# Antibody variants against a Hyphomicrobiales toxin

Our target was a toxin from Hyphomicrobiales: MRFDGYQLTPLAEADLEEIWVYTLNEWSLEQANSYINNVIDAFEGLRDGSKRDRPTDIRSGYLKYAVGSHVIYFWEDANSLIVVRILHGRMDVGRYL

Our starting antibody Fv, each chain numbered sequentially, was: VH: QVQLQESGPGLVKPSETLSLTCTVSGFISKNPDVHWVRQAPGKGLEWLGVIFYSGIKHYNTPFTSRLTISVDTSKNQFSLKLSSVTAADTAVYYCARLSPFRNSHWGQGTLVTVSS VL: EIVLTQSPDFQSVTPKEKVTITCRASQSVKILLHWYQQKPDQSPKLLIKHISTLVSGIPSRFSGSGSGTDFTLTINSLEAEDAATYYCQQNFERPVTFGQGTKLEIK

The two are predicted to dock like this:
């Protein structure tokens, strides 16, 4: 287990809600919930170490992980994973890392 | 800041339709949603349903035949109608913003009594 | 439908003691488990969101923990104003559900 837990910043909470609302408007409630579940499962995989993150060049200490059309940006604080942002990423092509 | 306020008659006769309005103000997202929750005297909280500004809605299964939730986007008003009421529908009715991700916001609640 | 079962239903507690309330979900709710306090004639007040995130303005004696299906609300050093009914709530899937509630009284 890589981290004891994870927490979301207020900006990450807002990012999640915007993703959910967008997906609901463009697709369906079932698809919105499914997409959000994939993002939340990524949080758990990063917390337990089963998913591998990458350093970011944006700021020292930041880590990132791509899920679907989004990139999770987070850092470590003590034994906790702090999810800072979840942004729609150019990273869907996945090869510039 | 989000504020919600319920309004409607406090007394409804059995077999008639309970009708409530929720007026919302403050910061509203592009597709805000309003939930309806009720609480019978001395009992727990019971979720009735949700409607989005877009008109997308979902009802709790026991209420699908009697419940209608609607929105008037020009007035930021959300409405609840519950038909064929009985004494079992006596409760405090709340409208609320219940986000899975952000803080919730609740109205003060309004007591509706179903009695002859 | 996800059933949330709280324990205990009722507890009489001495001030300054530690109180724990448990919530068990019939299936995983991921992180979408929240805790509310409700006093008589008031609407529910959010205390903790996402299992363990303390809402701004809520005293630090409140904390939440757990994962998956088993969750705990803890009140360290109970205060008299903490006498209330406490509910867990999930918003992982529809219908939104609440636990049956736990009533705390002060001795």
């Amino acid at each position: 287990m890589r981290f004891d837990g994870y927490q979301l910043t207020p900006l990450a909470e807002a990012d999640l809600e915007e993703i959910w609302v967008y997906t609901l408007n463009e697709w369906s409630l079932e698809q919105a919930n499914s997409y959000i579940n994939n993002v939340i499962d990524a949080f758990e995989g990063l917390r337990d170490g089963s998913k591998r993150d990458r350093p970011t060049d944006i700021r020292s200490g930041y880590l990132k992980y791509a899920v679907g059309s989004h990139v999770i940006y987070f850092w470590e604080d003590a034994n906790s994973l702090i999810v800072v942002r979840i942004l729609h990423g150019r990273m869907d092509v996945g090869r510039y890392l | 800041q989000v504020q919600l306020q319920e309004s409607g008659p406090g007394l409804v006769k059995p077999s008639e339709t309970l009708s409530l309005t929720c007026t919302v103000s403050g910061f509203i997202s592009k597709n805000p949603d309003v939930h309806w929750v009720r609480q019978a005297p001395g009992k727990g909280l019971e979720w009735l349903g949700v409607i989005f500004y877009s008109g997308i809605k979902h009802y709790n299964t026991p209420f699908t035949s009697r419940l209608t939730i609607s929105v008037d986007t020009s007035k930021n008003q959300f409405s609840l109608k519950l038909s064929s009421v009985t004494a079992a529908d006596t409760a405090v009715y709340y409208c609320a913003r219940l986000s899975p991700f952000r803080n919730s916001h609740w109205g003060q609640g309004t007591l509706v009594t179903v009695s002859s | 439908e996800i059933v949330l079962t709280q324990s205990p239903d009722f507890q009489s507690v001495t001030p300054k003691e530690k109180v724990t309330i448990t919530c068990r979900a019939s299936q995983s709710v991921k992180i979408l488990l929240h805790w509310y306090q409700q006093k008589p004639d008031q609407s529910p007040k959010l205390l903790i969101k996402h299992i363990s995130t303390l809402v701004s303005g809520i005293p630090s004696r409140f904390s939440g923990s757990g994962s998956g299906t088993d969750f705990t609300l803890t009140i360290n050093s109970l205060e008299a104003e903490d006498a209330a009914t406490y509910y867990c709530q999930q918003n992982f899937e529809r219908p939104v559900t609440f636990g049956q509630g736990t009533k705390l009284e002060i001795k």

Nobody measured binding here; every structure and outcome was a computed prediction.

## The acidic patch and its neighbours

Round 1 tried heavy p.Arg102Lys, where arginine lay against target Ala14 and formed a salt bridge with target Glu17. When we introduced it, what we saw was steady predicted binding, and the start remained our baseline, the best design so far. Lysine touched both residues without the bridge, so a flexible, positive side chain may have sufficed.

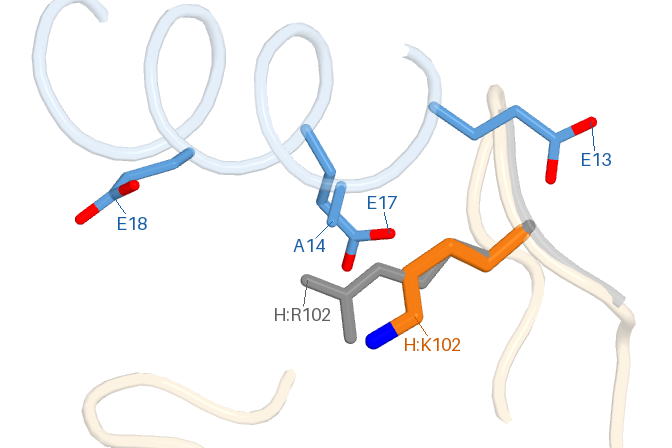
Heavy p.Arg102Lys near target Ala14 and Glu17, with the old side chain gray, the new one orange and target residues blue. Throughout, dashed lines are the polar contacts of just the one model drawn; the discussion ignores those that don't recur across predictions.

Round 2 took the isoleucine resting on target Leu24 and made heavy p.Ile56Thr: predicted binding deteriorated versus the baseline. No reliable pose emerged, but the smaller, more polar threonine probably made a poorer partner for leucine.

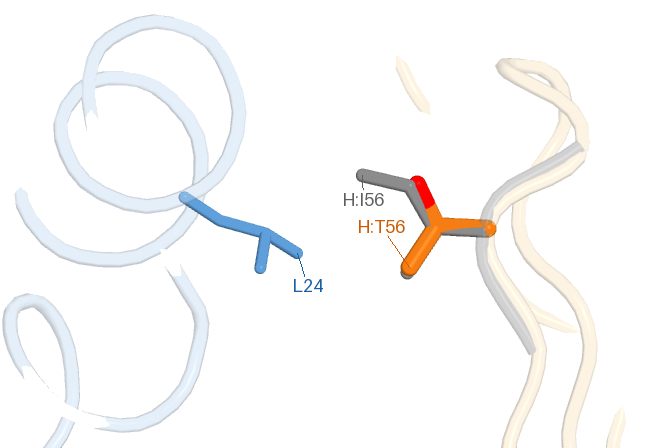
Heavy p.Ile56Thr beside target Leu24, overlaid on the baseline pose.

Round 3 paired heavy p.Ser99Arg with light p.Leu32Asp. The serine had hydrogen-bonded to target Glu17, and the leucine had grazed target Ile40. On the matter of this pair, predicted binding suffered. The pose was uncertain; either a crowded arginine or a charge beside a hydrophobic residue could have been responsible.

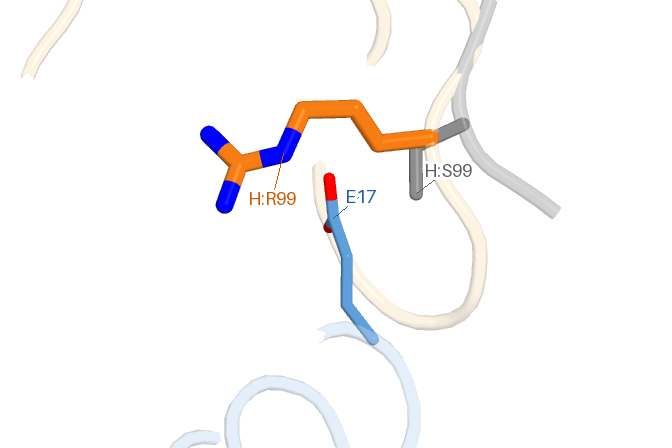
Heavy p.Ser99Arg beside target Glu17, overlaid on the baseline pose.

Round 4 returned to the arginine bridging to target Glu17, with heavy p.Arg102Phe. What happened to predicted binding was that it went down. The ring could not be placed reliably, but it lacked the charge that lysine had preserved.

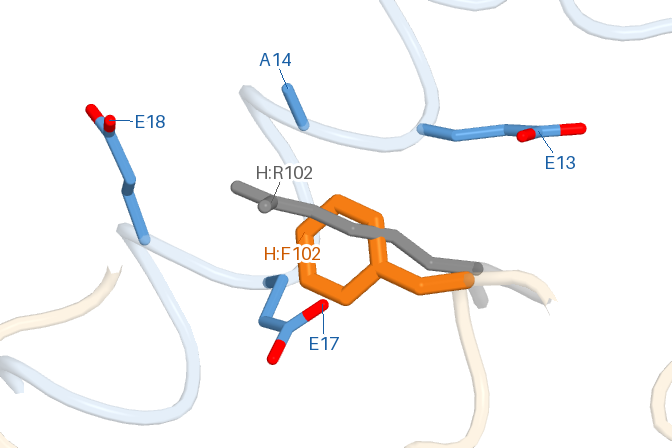
Heavy p.Arg102Phe near target Ala14 and Glu17, overlaid on the baseline pose.

Round 5 combined heavy p.Ile56Val, beside target Leu24, with heavy p.Phe101Tyr, where phenylalanine nestled among target Glu13, Leu16, Glu17, Trp20 and Ile36. When we introduced both, we saw looser predicted binding. Without a dependable structure, we could only suspect the lost methyl group, a buried hydroxyl, or both.

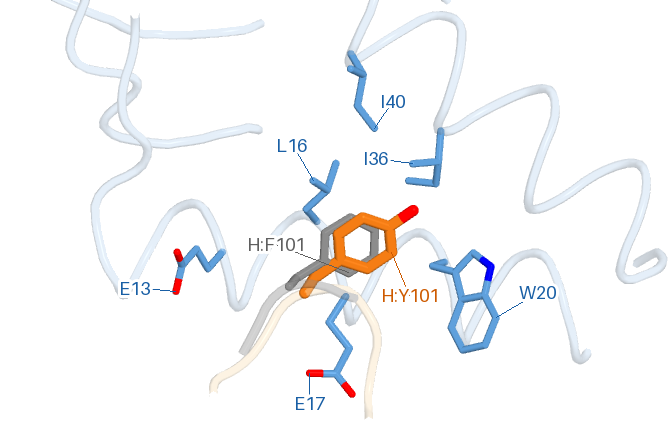
Heavy p.Phe101Tyr among target Leu16, Trp20 and Ile36.

Round 6 changed the arginine at target Ala14 and Glu17 again, through heavy p.Arg102His: computed binding fell below the baseline. The geometry was unresolved, but histidine is mostly neutral, so all three replacements here suggested a preference for a long, positive side chain.

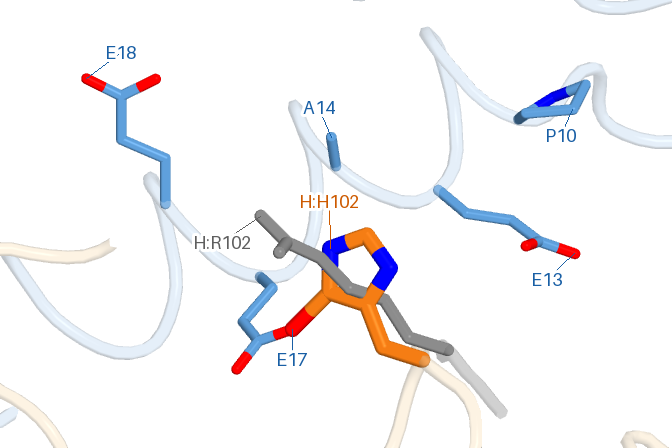
Heavy p.Arg102His near target Glu13, Ala14 and Glu17.

Round 7 joined heavy p.Asn31Leu with light p.Lys49His. The asparagine had hydrogen-bonded to target Asn25, while the lysine, a framework residue, had a salt bridge to target Glu13. As for this pair, predicted binding suffered. No trustworthy pose came back, and losing either polar interaction might have been the cause.

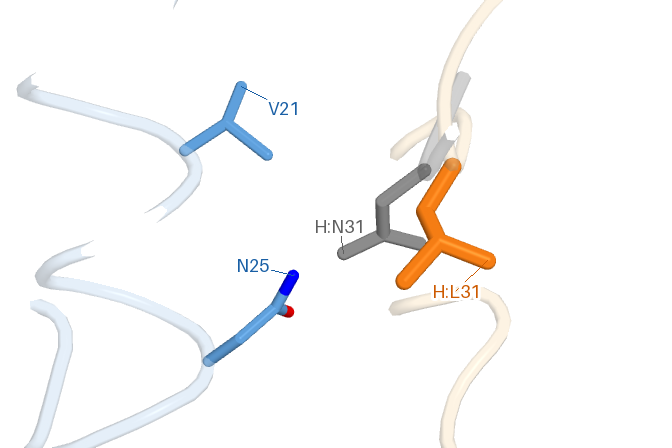
Heavy p.Asn31Leu beside target Val21 and Asn25.

## The hydrophobic face

Round 8 tried light p.Ile31Ala, where isoleucine leaned on target Tyr6. What happened to modelled binding was that it dropped. The new contacts were uncertain, though alanine was plausibly too short to reach this hydrophobic surface.

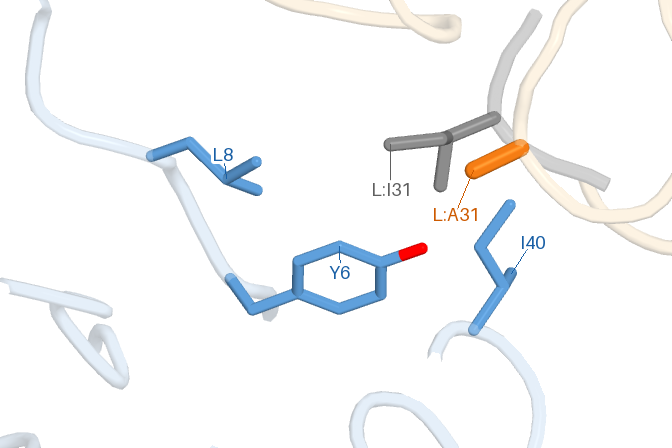
Light p.Ile31Ala near target Tyr6, Leu8 and Ile40.

Round 9 brought heavy p.Phe101Trp, in the hollow by target Trp20, together with light p.His50Tyr, where histidine hydrogen-bonded to target Glu13. When we introduced them, we saw steady predicted binding, and the baseline stood. Tryptophan reached target Ile40 but left Glu13 and Trp20; tyrosine touched Glu13 without the hydrogen bond; and heavy His58 lost target Leu29. Gains and losses may have cancelled.

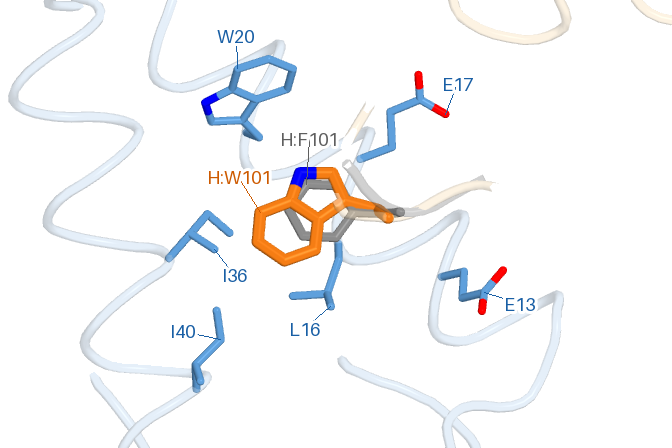
Heavy p.Phe101Trp among target Leu16, Trp20, Ile36 and Ile40.

Round 10 took an aspartate lying close to the likewise negative target Glu17 and made heavy p.Asp33Phe: predicted binding improved greatly, and this became the baseline. The ring settled against target Glu17, Trp20 and Val21, probably both relieving repulsion and burying hydrophobic surface. Meanwhile, heavy Ser54 took over the hydrogen bond to target Asn25 from heavy Asn31, and light His50 lost its hydrogen bond to target Glu13.

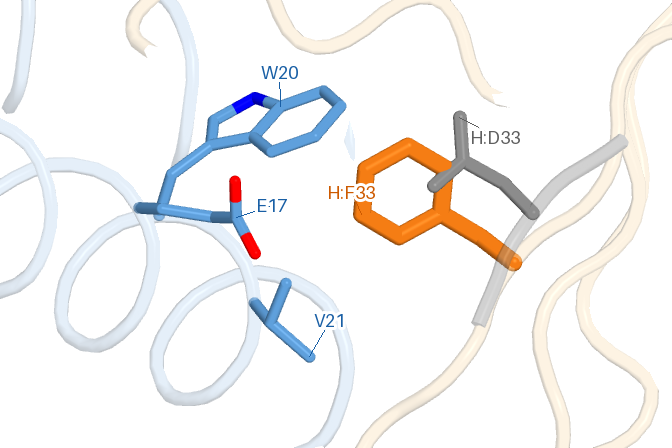
Heavy p.Asp33Phe beside target Glu17, Trp20 and Val21.

Round 11 combined heavy p.His58Tyr with light p.Lys30Ser. The histidine had touched target Leu29; the lysine had lain along target Asn37 and Ile40, bridging to Asp41. On the matter of these replacements, predicted binding improved, and both were carried forward. Tyrosine stayed on target Leu29, while serine only brushed Ile40. Heavy Lys30 gained a salt bridge to target Glu18, and heavy Phe52 and Ile56 reached target Val21 and Asn25, respectively. The heavy chain may have seated better, though neither replacement could be credited alone.

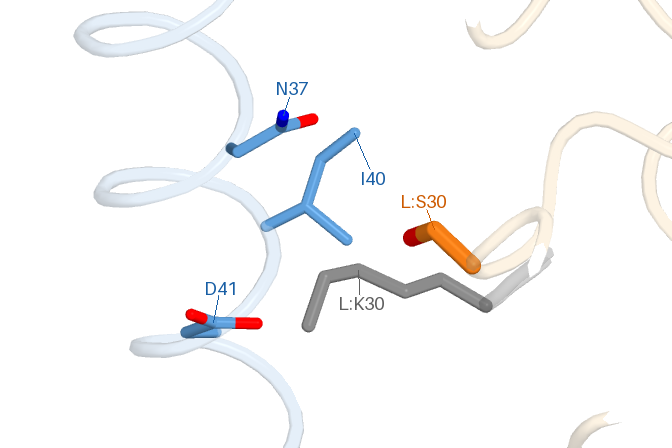
Light p.Lys30Ser near target Asn37, Ile40 and Asp41.

Round 12 tried heavy p.Phe101Trp by itself, with phenylalanine still in its hollow beside target Trp20. What happened to predicted binding was that it went down. The larger ring again gained target Ile40 and lost Trp20, suggesting a poorer fit. In round 9, the accompanying replacement or the different baseline may have masked that cost.

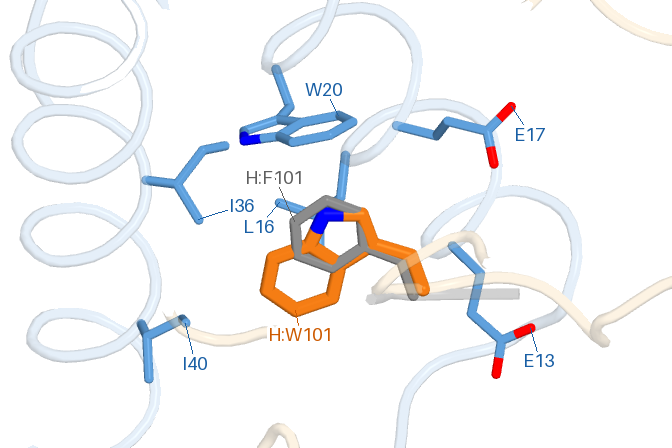
Heavy p.Phe101Trp among target Glu13, Trp20 and Ile40.

Round 13 paired heavy p.Phe33Tyr with heavy p.Phe101His, changing two rings that both contacted target Glu17 and Trp20. When we introduced them, we saw far looser predicted binding. No pose was dependable; added polarity on this hydrophobic face was a plausible cause, at either position or both.

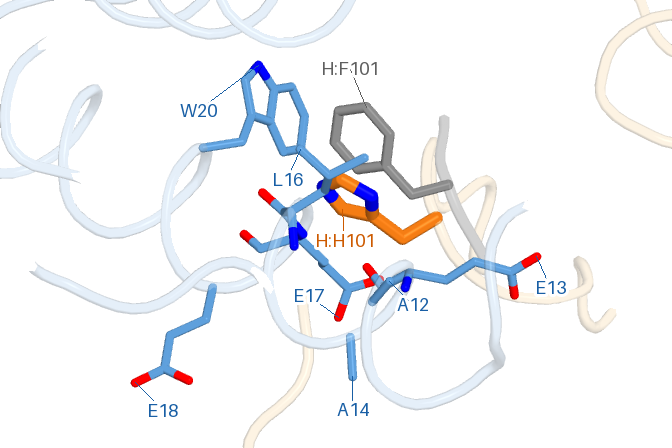
Heavy p.Phe101His near target Leu16, Glu17 and Trp20, overlaid on the baseline pose.

## From target Glu18 to Leu29

Round 14 changed the asparagine against target Val21 and the serine hydrogen-bonded to target Asn25, through heavy p.Asn31Gly and heavy p.Ser54Tyr: predicted binding deteriorated sharply versus the baseline. Glycine scarcely reached Val21, tyrosine met Asn25 without the hydrogen bond, and heavy Lys30 lost its bridge to target Glu18. Any of these losses could have contributed.

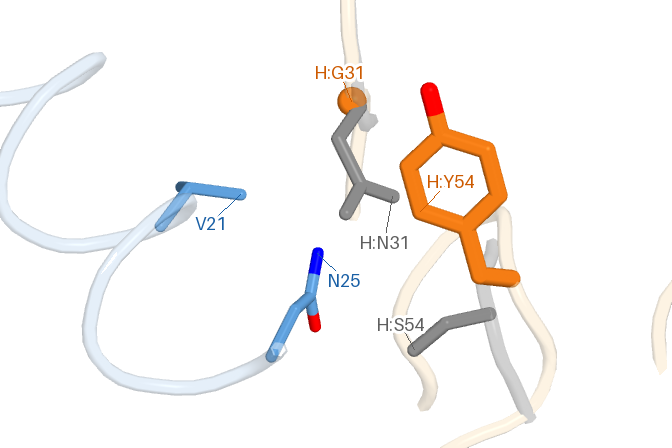
Heavy p.Ser54Tyr and heavy p.Asn31Gly beside target Val21 and Asn25.

Round 15 tried light p.Arg94Leu, where arginine rested against target Leu29. As for this replacement, predicted binding improved, giving us a new baseline. Leucine kept the same partner, so the likely benefit was chemical: a hydrophobic residue now faced another, with no charge to pull partly out of water.

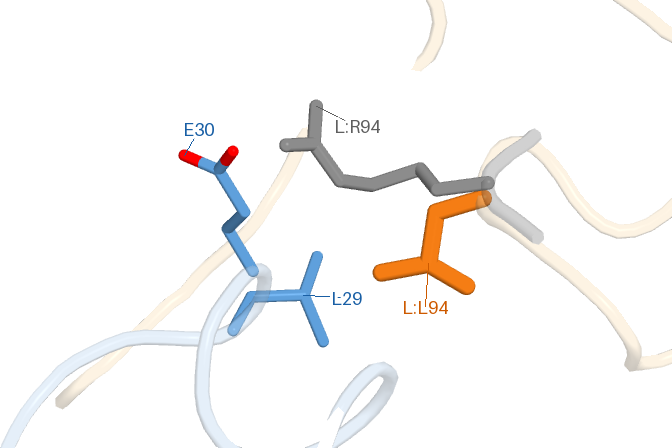
Light p.Arg94Leu near target Leu29 and Glu30.

Round 16 made heavy p.Ser29Gly, at a serine that only skimmed target Glu17. What happened to predicted binding was that it stayed put, as did the baseline. Glycine made no lasting contact with the target, but there had apparently been little to lose.

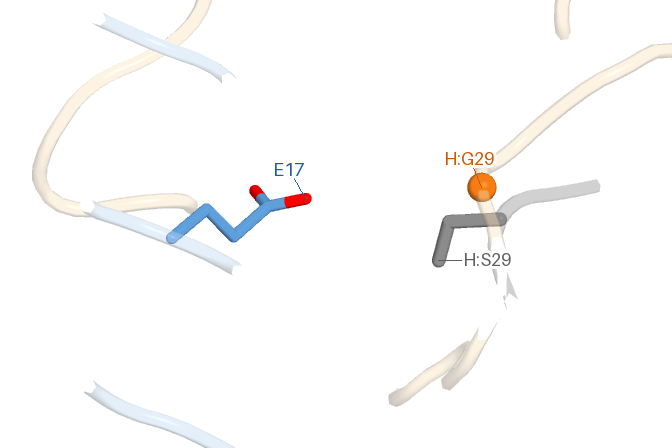
Heavy p.Ser29Gly near target Glu17.

Round 17 tried heavy p.Phe52Val, where the ring covered target Trp20, Val21 and Leu24. When we introduced it, we saw looser predicted binding. Valine merely grazed target Val21, Leu24 and Asn25. Heavy Phe33 and Pro100 also lost target Trp20, and heavy Ile56 lost target Leu24, suggesting that the ring had supported its neighbours too.

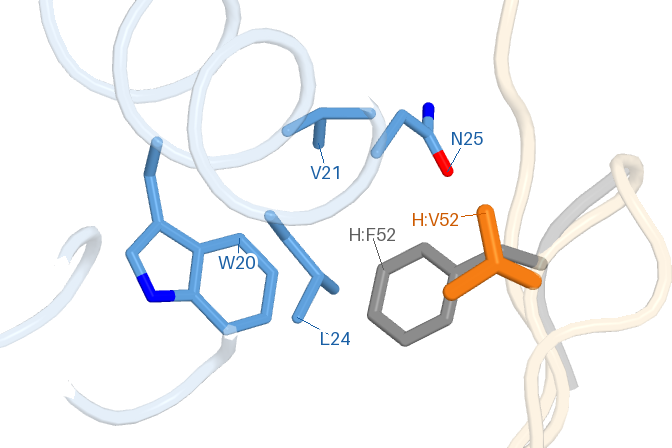
Heavy p.Phe52Val beside target Trp20, Val21, Leu24 and Asn25.

Round 18 took a lysine that by then only brushed target Glu18 and made heavy p.Lys30Arg: predicted binding held steady versus the baseline, and the replacement was not kept. Arginine did form a salt bridge with Glu18; the contacts did not explain why it brought no gain.

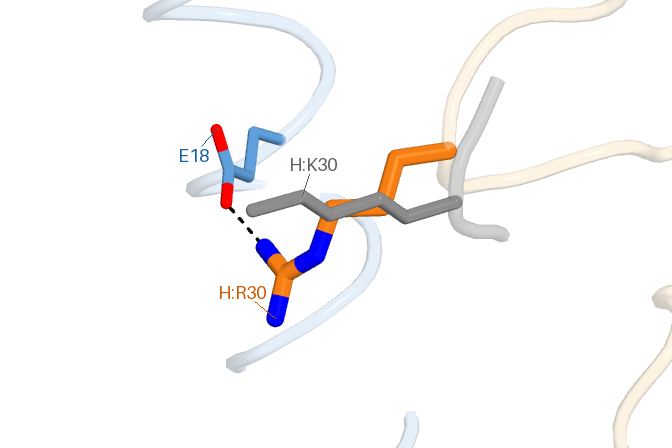
Heavy p.Lys30Arg beside target Glu18.

## The whole interface

The best design was the one from round 15, carrying heavy p.Asp33Phe, heavy p.His58Tyr, light p.Lys30Ser and light p.Arg94Leu. It was predicted to bind far better than the start, through a confidently modelled interface.

Its sequence was: VH: QVQLQESGPGLVKPSETLSLTCTVSGFISKNPFVHWVRQAPGKGLEWLGVIFYSGIKYYNTPFTSRLTISVDTSKNQFSLKLSSVTAADTAVYYCARLSPFRNSHWGQGTLVTVSS VL: EIVLTQSPDFQSVTPKEKVTITCRASQSVSILLHWYQQKPDQSPKLLIKHISTLVSGIPSRFSGSGSGTDFTLTINSLEAEDAATYYCQQNFELPVTFGQGTKLEIK

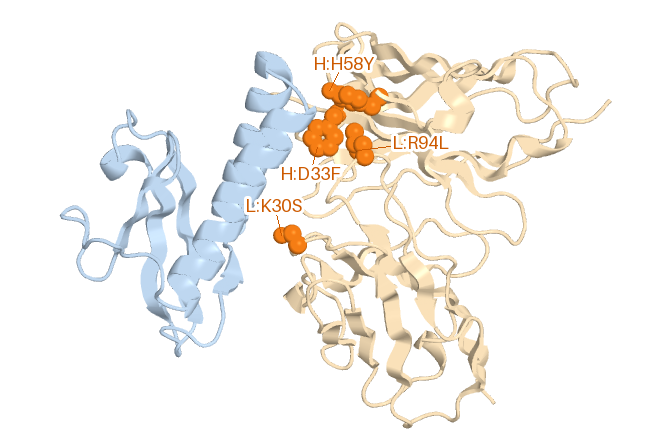
The final complex, with the target pale blue, the binder pale orange and side chains differing from the start as orange spheres.

So what did this target want? The predictions favoured hydrophobic cover around target Trp20, Val21 and Leu24, supplied by phenylalanines at heavy 33, 52 and 101 and isoleucine at heavy 56. They favoured leucine at light 94 against target Leu29, alongside heavy Tyr58, and isoleucine over alanine at light 31.

On the acidic side, they favoured a long, positive side chain at heavy 102. In the best model, heavy Arg97 and Arg102 bridged to target Glu17, and light Lys49 to target Glu13, while small serines at heavy 99 and 54 hydrogen-bonded to target Glu17 and Asn25.

The predictions argued against a negative charge facing target Glu17, shrinking heavy Phe52, or enlarging heavy Phe101. More polar rings at heavy 33 and 101 also looked unfavourable, though they were tried only in combinations. And an extra salt bridge at the edge was no guarantee of tighter predicted binding.